User: The target is a dinitrogenase iron-molybdenum cofactor biosynthesis domain-containing protein from Gammaproteobacteria.

Target sequence: MELPDVERIGFGVIADKDEHAPVFSHSDRFWIVDLKRRKEVIWSEYRDNPYVQTCKEKYPNPSAIGDHPCDEELEIYRKIGEMLKDCKYVSGQNFGNYAADALEAAGTEAMMNFSHQPQEWVDSLIEARGYAGYRD

Starting minibinder: MKSSIEKAISEIREAIKKNGASSISRVRLMLKADDNLVFTVRFKSGAEIEVELLNATPDDKEAFQRLYLELRQHVKR

Predicted complex (target, then binder):
């Protein structure tokens, strides 16, 4: 199996890379990381979430299976997906089902991350690069 | 005697054995109210298994996260 040279990973964060947002759509920003061969971060940025206030005020709970989100809520999730479609996957602590659908529709995916905060996750990938098959 | 998390993982692995790991088209792990976890595997055939674990402990969450990470490797884009 051929291993990717660069992996782009997105994170839903509160303020910065030290802490995931507890609900993904309530992220203040998205932290985007380019990780080269699980060896080093070669680039990163923050992308502001323009929908954070609307989501917190109008959509405080993640959509569950069986809910019928209104068109506005679904469009917000689609727009967030478009903002993150360049990521291999997006890490978060809690995604609503329709937010996860929107990420998949955009060409990425929602990864539930219960074990690490964002910087810790990146550090853990680097520490475990040999386990993942990267040889130096 | 298997715990709830062990039973859940066994059900998922049996479905994968039946359908083939190479046929996995989606793996999804979701958190619901009351720390209920839902693990879903969809296959290219359209077959699907969904397992819900009620009131998941932190250890249960990590076990399901590890399984998710293992299985997602089979999903092609």
């Amino acid at each position: 199996m051929e291993l990717p040279d660069v992996e782009r990973i997105g994170f839903g964060v509160i303020a910065d890379k030290d802490e995931h947002a507890p609900v993904f759509s309530h992220s203040d920003r998205f932290w985007i990381v380019d990780l080269k061969r699980r060896k080093e971060v070669i680039w990163s940025e923050y992308r502001d979430n323009p929908y954070v206030q609307t989501c917190k005020e109008k959509y405080p709970n993640p959509s569950a299976i069986g809910d019928h989100p209104c068109d506005e809520e679904l469009e917000i999730y689609r727009k967030i997906g478009e903002m993150l479609k360049d990521c291999k996957y997006v890490s978060g602590q809690n995604f609503g089902n329709y937010a996860a659908d929107a990420l998949e529709a955009a060409g990425t995916e929602a990864m539930m991350n219960f074990s690490h905060q964002p910087q810790e996750w990146v550090d853990s990938l680097i520490e475990a690069r040999g386990y993942a098959g990267y040889r130096d | 005697m298997k715990s709830s998390i062990e039973k859940a993982i066994s059900e998922i692995r049996e479905a994968i054995k039946k359908n083939g790991a190479s046929s996995i088209s989606r793996v999804r792990l979701m958190l619901k109210a009351d720390d209920n976890l839902v693990f879903t595997v969809r296959f290219k055939s359209g077959a699907e298994i969904e397992v819900e674990l009620l009131n998941a402990t932190p250890d249960d969450k990590e076990a399901f996260q590890r399984l998710y990470l293992e299985l997602r490797q089979h999903v092609k884009r």

Reply: All structures and binding outcomes here are computational predictions, and none has been measured.

User: The binder's L31, L37 and K61 all touch target F114, and L31 also meets target N94. Is predicted binding worse or better with L31V/L37K/K61S?

Reply: Worse, with no reliable pose. Shortening two side chains and charging another probably strips nonpolar cover from that aromatic ring. The starting design remains the baseline.

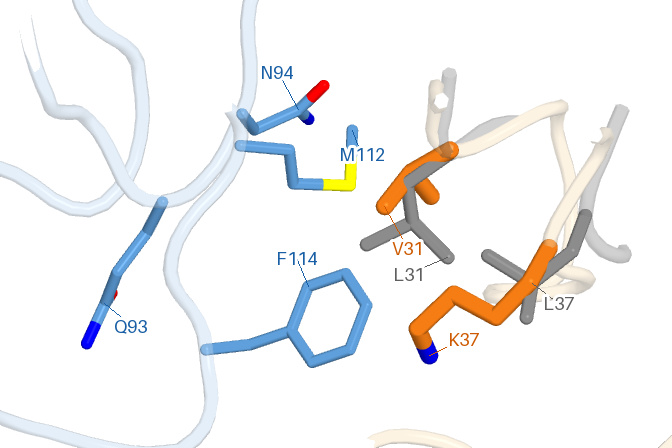
L31V and L37K near target N94 and F114, with old side chains gray, new ones orange and target residues blue. Throughout, dashed lines are the polar contacts of just the one model drawn; the description keeps to bonds found in a majority of the models.

User: What is the net effect of L31Y/Y68W/L69F? Binder Y68 hydrogen-bonds to target E109 and the A110 backbone and touches M111, while binder L69 lies against target M111 and W121.

Reply: A predicted gain, making this the baseline. Y31 adds target M112 to its contacts, W68 rests on target E109 and M111 without the hydrogen bonds, and F69 additionally reaches target Y89 and Y134. Larger rings plausibly fill this surface better, though no single swap can take the credit.

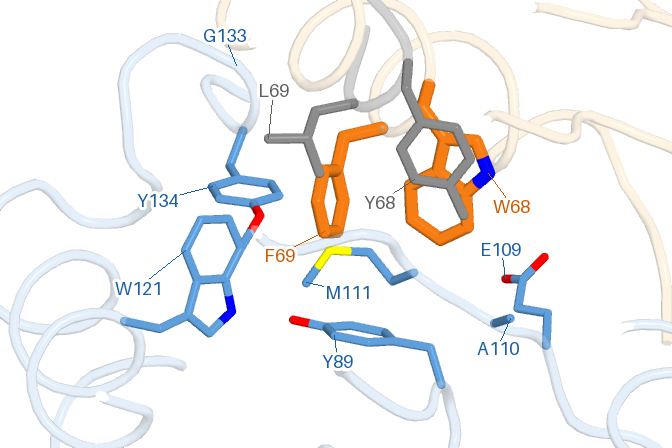
L69F and Y68W near target Y89, E109, M111 and W121.

User: Binder R26 now forms salt bridges with target D101 and E104, while binder R66 has no steady contact. Does R26K/R66K/F69L retain, exceed or fall short of the baseline?

Reply: It falls far short in the prediction, without a dependable pose. Both lysines keep the charge, so losing the F69 ring or arginine's broader hydrogen bonding may matter.

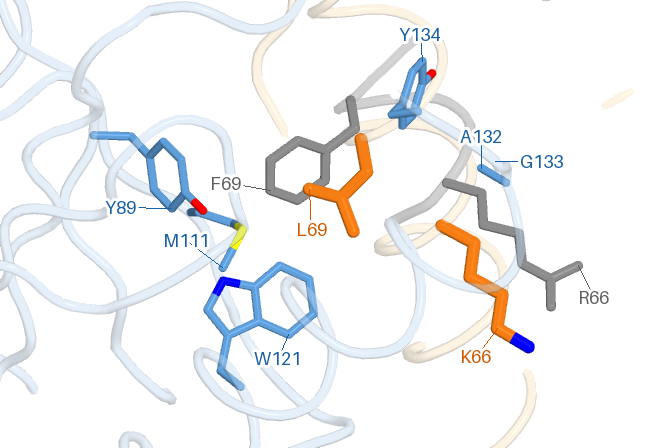
F69L and R66K near target Y89, M111 and W121.

User: Like R26, binder R28 pairs with target D101 and E104, and binder R77 hydrogen-bonds to the target's G107 backbone. Is R26Q/R28M/R77E worse or better?

Reply: Predicted binding is much worse, and the pose is uncertain. Removing positive charges opposite the target's acidic helix is a likely cause.

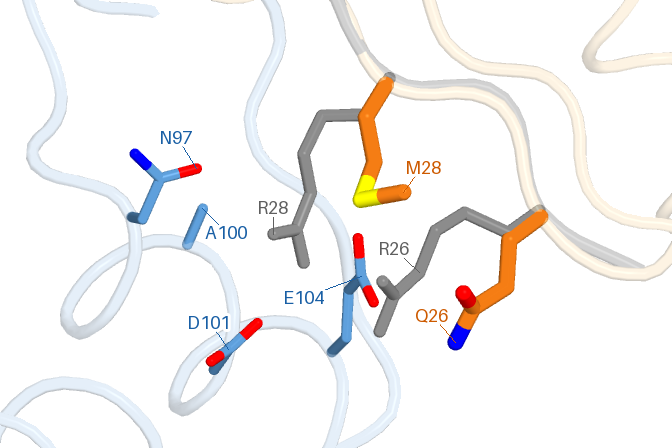
R28M and R26Q, overlaid on the baseline pose, near target D101 and E104.

User: Binder M30 lies against target F95, G96, N97 and A100. What does M30L/R66Y do overall?

Reply: It brings a large predicted loss and no trustworthy pose. Branched leucine may fit worse than flexible methionine, but R66Y could also contribute.

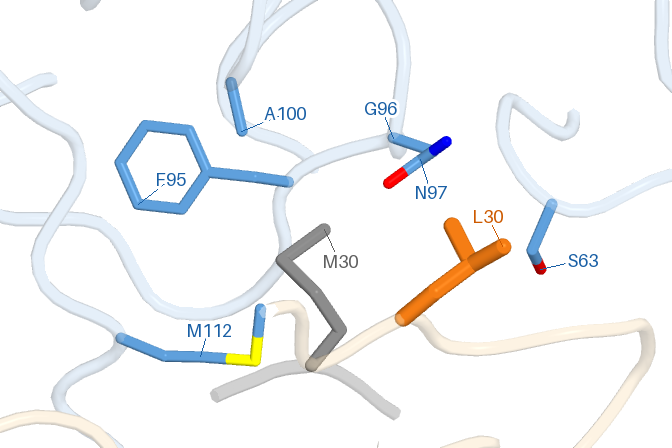
M30L near target F95, G96, N97 and A100.

User: Binder L29, like Y31, touches target M112 and F114, and F69 sits against target W121. How does L29K/Y31H/F69Y compare with the baseline?

Reply: It is predicted to fall far short, with no clear placement. Each swap adds polarity against largely nonpolar surface, which probably makes burial costlier.

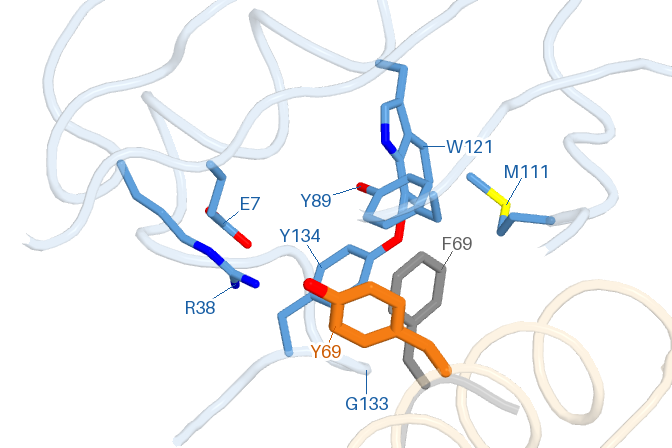
F69Y, overlaid on the baseline pose, near target Y89, M111 and W121.

User: Binder R28 touches target A100 besides the acids, and binder E70 only grazes target G133. Is R28S/E70I worse or better?

Reply: Much worse by prediction, with no settled pose. Serine has neither the reach nor the charge for those salt bridges, making it the likelier culprit.

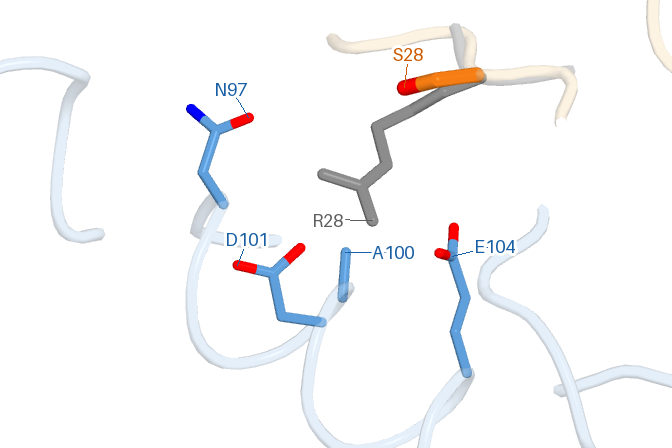
R28S, overlaid on the baseline pose, near target D101 and E104.

User: What is the net effect of M30R/Q73E? Binder M30 covers the target patch around A100, and binder Q73 has no lasting contact.

Reply: A gain in predicted binding, so this becomes the baseline. R30 hydrogen-bonds to target N97, still touches A100, and pairs with D101 and E104, which binder R26 releases. E73 touches target M1 and forms a salt bridge with R38. Both swaps match opposite charges, so either may help.

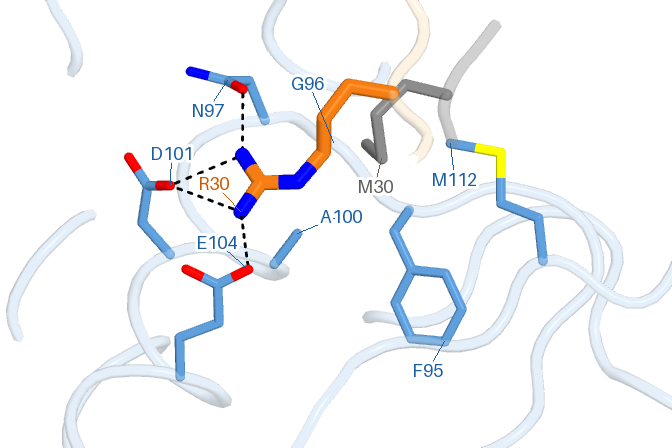
M30R near target N97, A100, D101 and E104.

User: Binder R28 now pairs with target E104, and binder L29 only brushes target M112 and F114. Binder R72 touches target Y89 and pairs with E109, close to K88. Does R28E/L29H/R72M match the baseline?

Reply: It falls far short in the model. H29 hydrogen-bonds to the target's M112 backbone and M72 rests on target E109, but E28 puts negative charge beside target E104. Trading attraction for repulsion probably hurts.

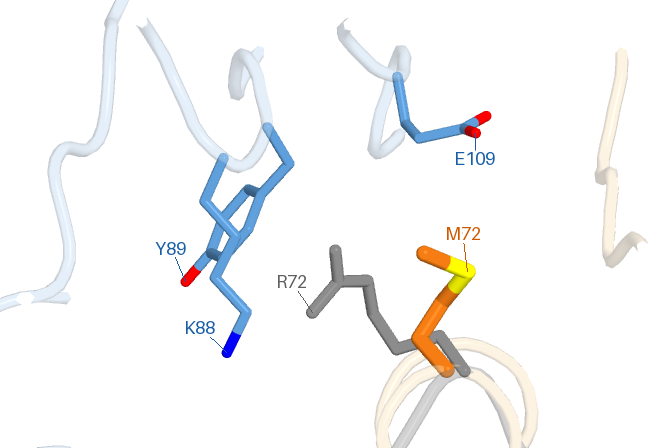
R72M near target K88, Y89 and E109.

User: Binder K61 lies on target F114, and E73 pairs with target R38. Is K61F/E73Q worse or better?

Reply: Much worse, as predicted, with no reliable pose. Glutamine gives up the salt bridge, but earlier baselines dock with it, so the bulky F61 may share the blame.

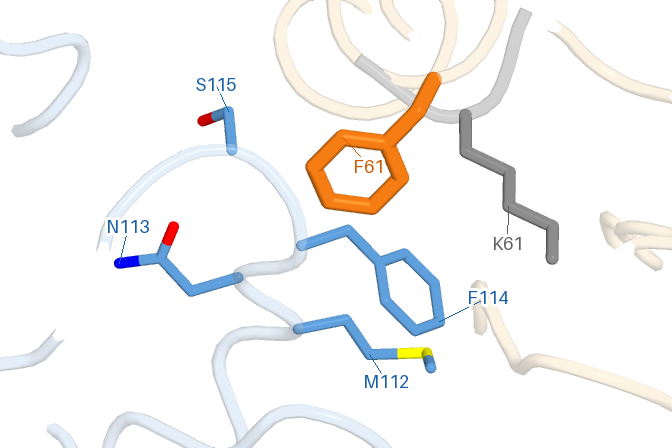
K61F near target N113, F114 and S115.

User: Binder Y31 touches target N94, M112 and F114, and binder K32 touches target I65. F69 now contacts target R38, Y89, M111, W121 and L125. What comes of Y31L/K32Q/F69M?

Reply: A large computed loss. L31 lets go of target N94, Q32 finds no steady partner, and M69 no longer reaches target R38 or L125. Thinner packing is a plausible reason.

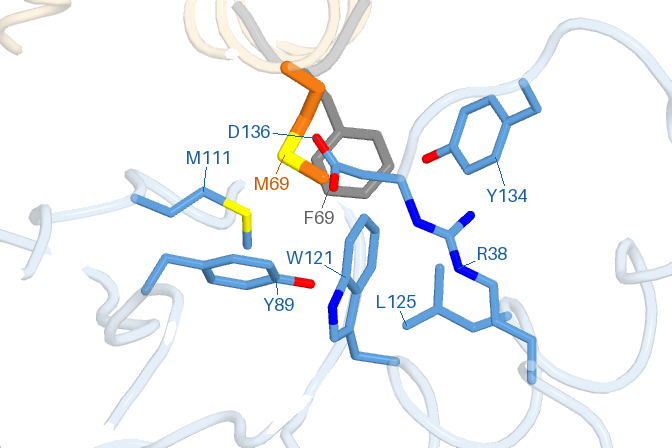
F69M near target R38, Y89, W121 and L125.

User: Binder R28 and R30 share target E104, and R30 also holds D101 and N97. Does R28V/R30E retain, exceed or fall short of the baseline?

Reply: It falls far short, and no convincing pose is predicted. The acidic helix would lose these positive partners and face a glutamate, which likely repels it.

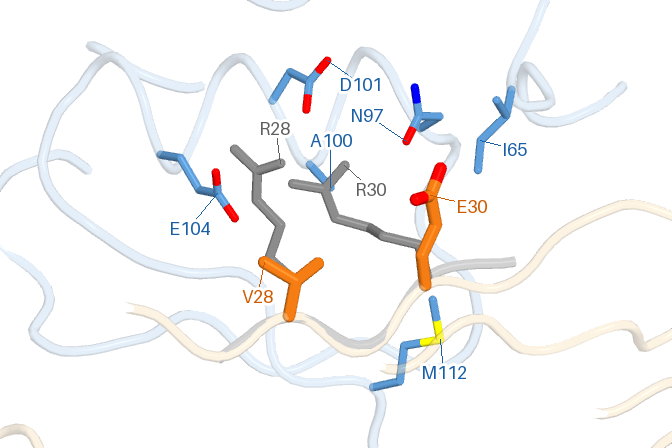
R30E and R28V, overlaid on the baseline pose, near target D101 and E104.

User: Binder V38 skims target I65, binder W68 rests on target E109 and M111, and binder R77 now pairs with that E109. Is V38A/W68Y/R77E worse or better?

Reply: Predicted binding is far worse. Y68 regains its hydrogen bonds, but A38 and E77 make no steady contact, and binder Y31 slips off target N94 and F114. The hydrogen bonds apparently cannot offset the lost packing and salt bridge.

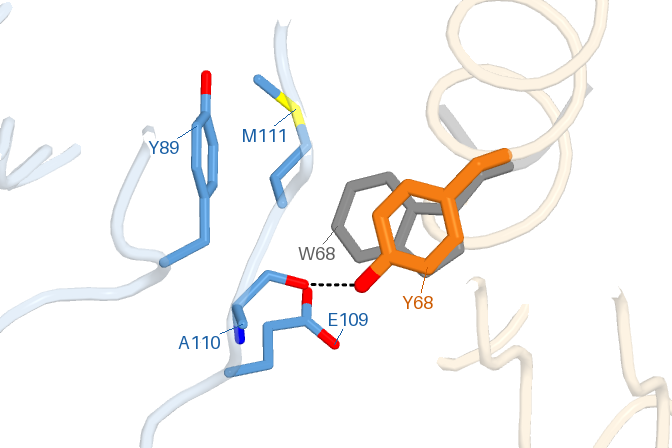
W68Y near target E109, A110 and M111.

User: Binder E62 touches target F114 and S115, and W68 covers M111. What is the net effect of E62Y/W68I?

Reply: A large predicted loss, leaving the pose unresolved. Isoleucine lacks tryptophan's broad face, and tyrosine may crowd the target loop.

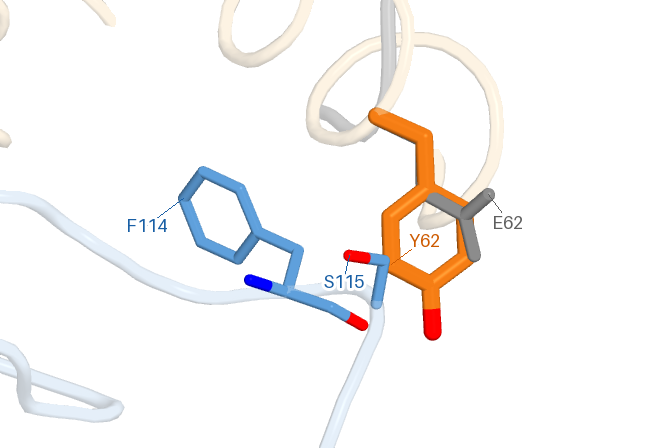
E62Y, overlaid on the baseline pose, near target F114 and S115.

User: Binder L29 and Y31 both border target M112 and F114. How does L29F/Y31F measure up?

Reply: It falls short of the baseline's predicted binding. F29 packs more firmly and F31 keeps tyrosine's partners, while binder E73 loses its salt bridge with target R38. The local contacts don't explain the decline.

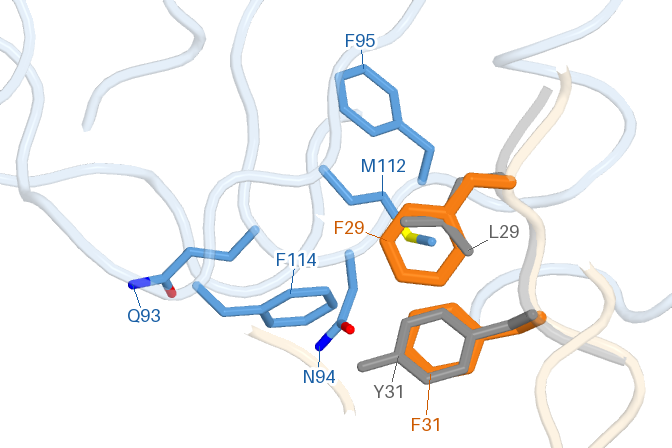
Y31F and L29F near target N94, M112 and F114.

User: Binder K32, K61 and E73 meet target I65, F114 and R38, respectively. Is K32I/K61Q/E73K worse or better?

Reply: Much worse in the prediction, with no dependable pose. K73 would face the positive target R38, so repulsion may contribute, as may losing the original lysines.

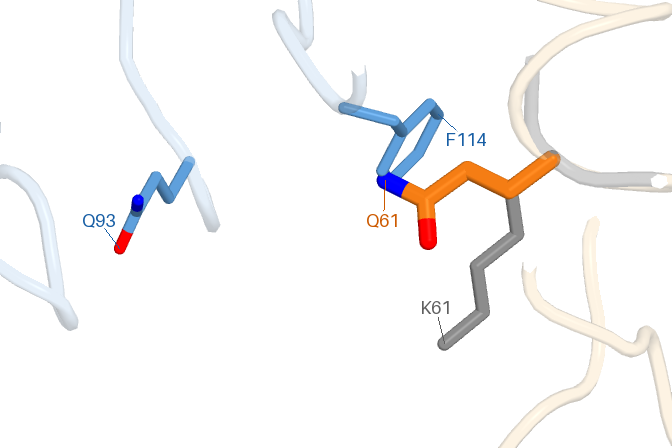
K61Q, overlaid on the baseline pose, near target Q93 and F114.

User: What does K61E/F69Y do overall, given that binder K61 lies on target F114 and F69 nestles by target W121?

Reply: It gives a large predicted loss and no credible pose. A buried hydroxyl could explain both designs containing F69Y, but that swap never appears alone.

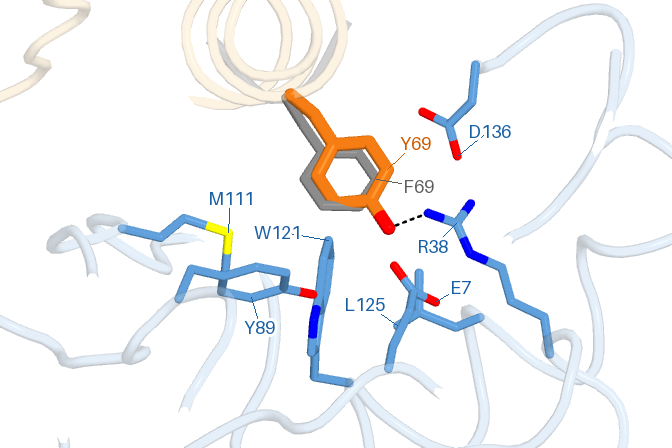
F69Y near target Y89, M111, W121 and L125.

User: Binder R72 touches target Y89 and pairs with E109 near K88, while binder K76 has no steady partner. Does R72S/K76R retain, exceed or fall short of the baseline?

Reply: It exceeds it in predicted binding and becomes the baseline. S72 makes no lasting contact, and R76 lies against target K88 despite their like charges. Binder R26 regains target E104, while binder R77 loses its salt bridge with target E109. These contacts don't clearly explain the gain.

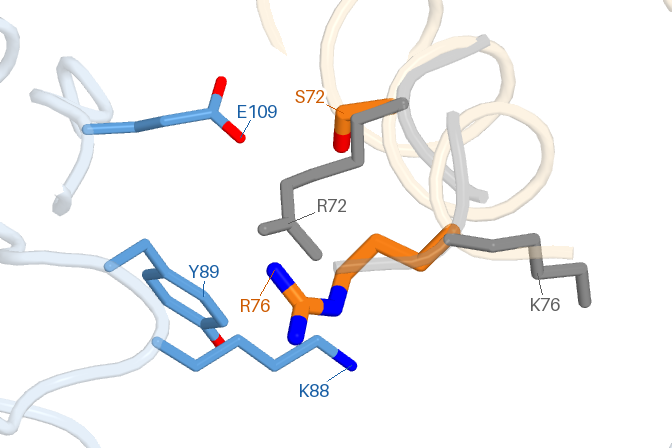
R72S and K76R near target K88, Y89 and E109.

User: Binder Y31, K61 and E62 all touch target F114. Is Y31S/K61I/E62N worse or better?

Reply: Predicted binding is far worse, with no reliable pose. Replacing the ring with serine probably leaves a gap, though the other swaps also disturb this patch.

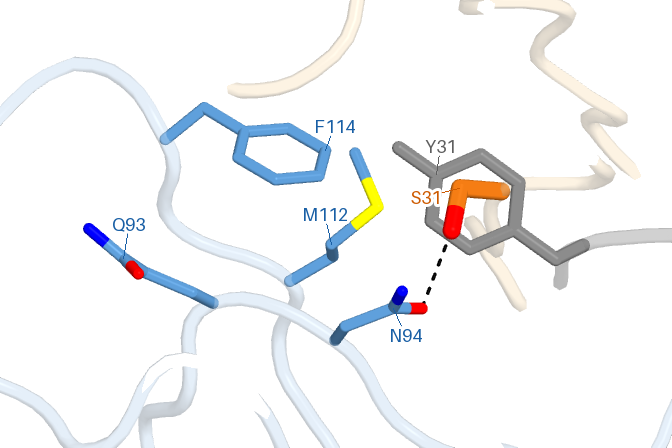
Y31S near target N94, M112 and F114.

User: Which design is best overall, and what does this target want?

Reply: The best carries M30R/L31Y/Y68W/L69F/R72S/Q73E/K76R, with a confidently modelled interface and far better predicted binding than the start.

Final sequence: MKSSIEKAISEIREAIKKNGASSISRVRLRYKADDNLVFTVRFKSGAEIEVELLNATPDDKEAFQRLWFELSEHVRR

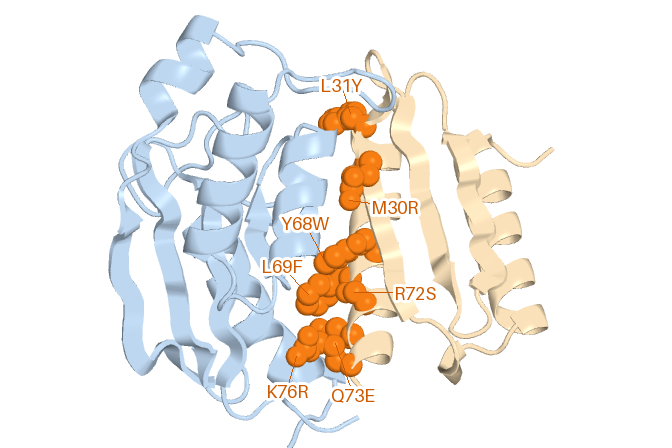
The final complex, with the target pale blue, the binder pale orange and side chains that differ from the start as orange spheres.

The predictions favor arginines at binder positions 26, 28 and 30, facing the target's acidic helix around D101 and E104. They also favor aromatic packing: binder Y31 on target N94, M112 and F114, binder W68 on target E109 and M111, and binder F69 among target Y89, M111, W121 and L125.

Binder K61 and E62 flank target F114, and binder Q65, never swapped, hydrogen-bonds to target N113 and S115. Glutamate at binder position 73 complements target R38, while position 72 can be small when paired with R76.

The predictions argue against acids at binder positions 28 and 30, a positive charge at 73, smaller side chains at 31, 68 and 69, and replacing K61. Because swaps always come in groups, each preference for a single position remains an inference.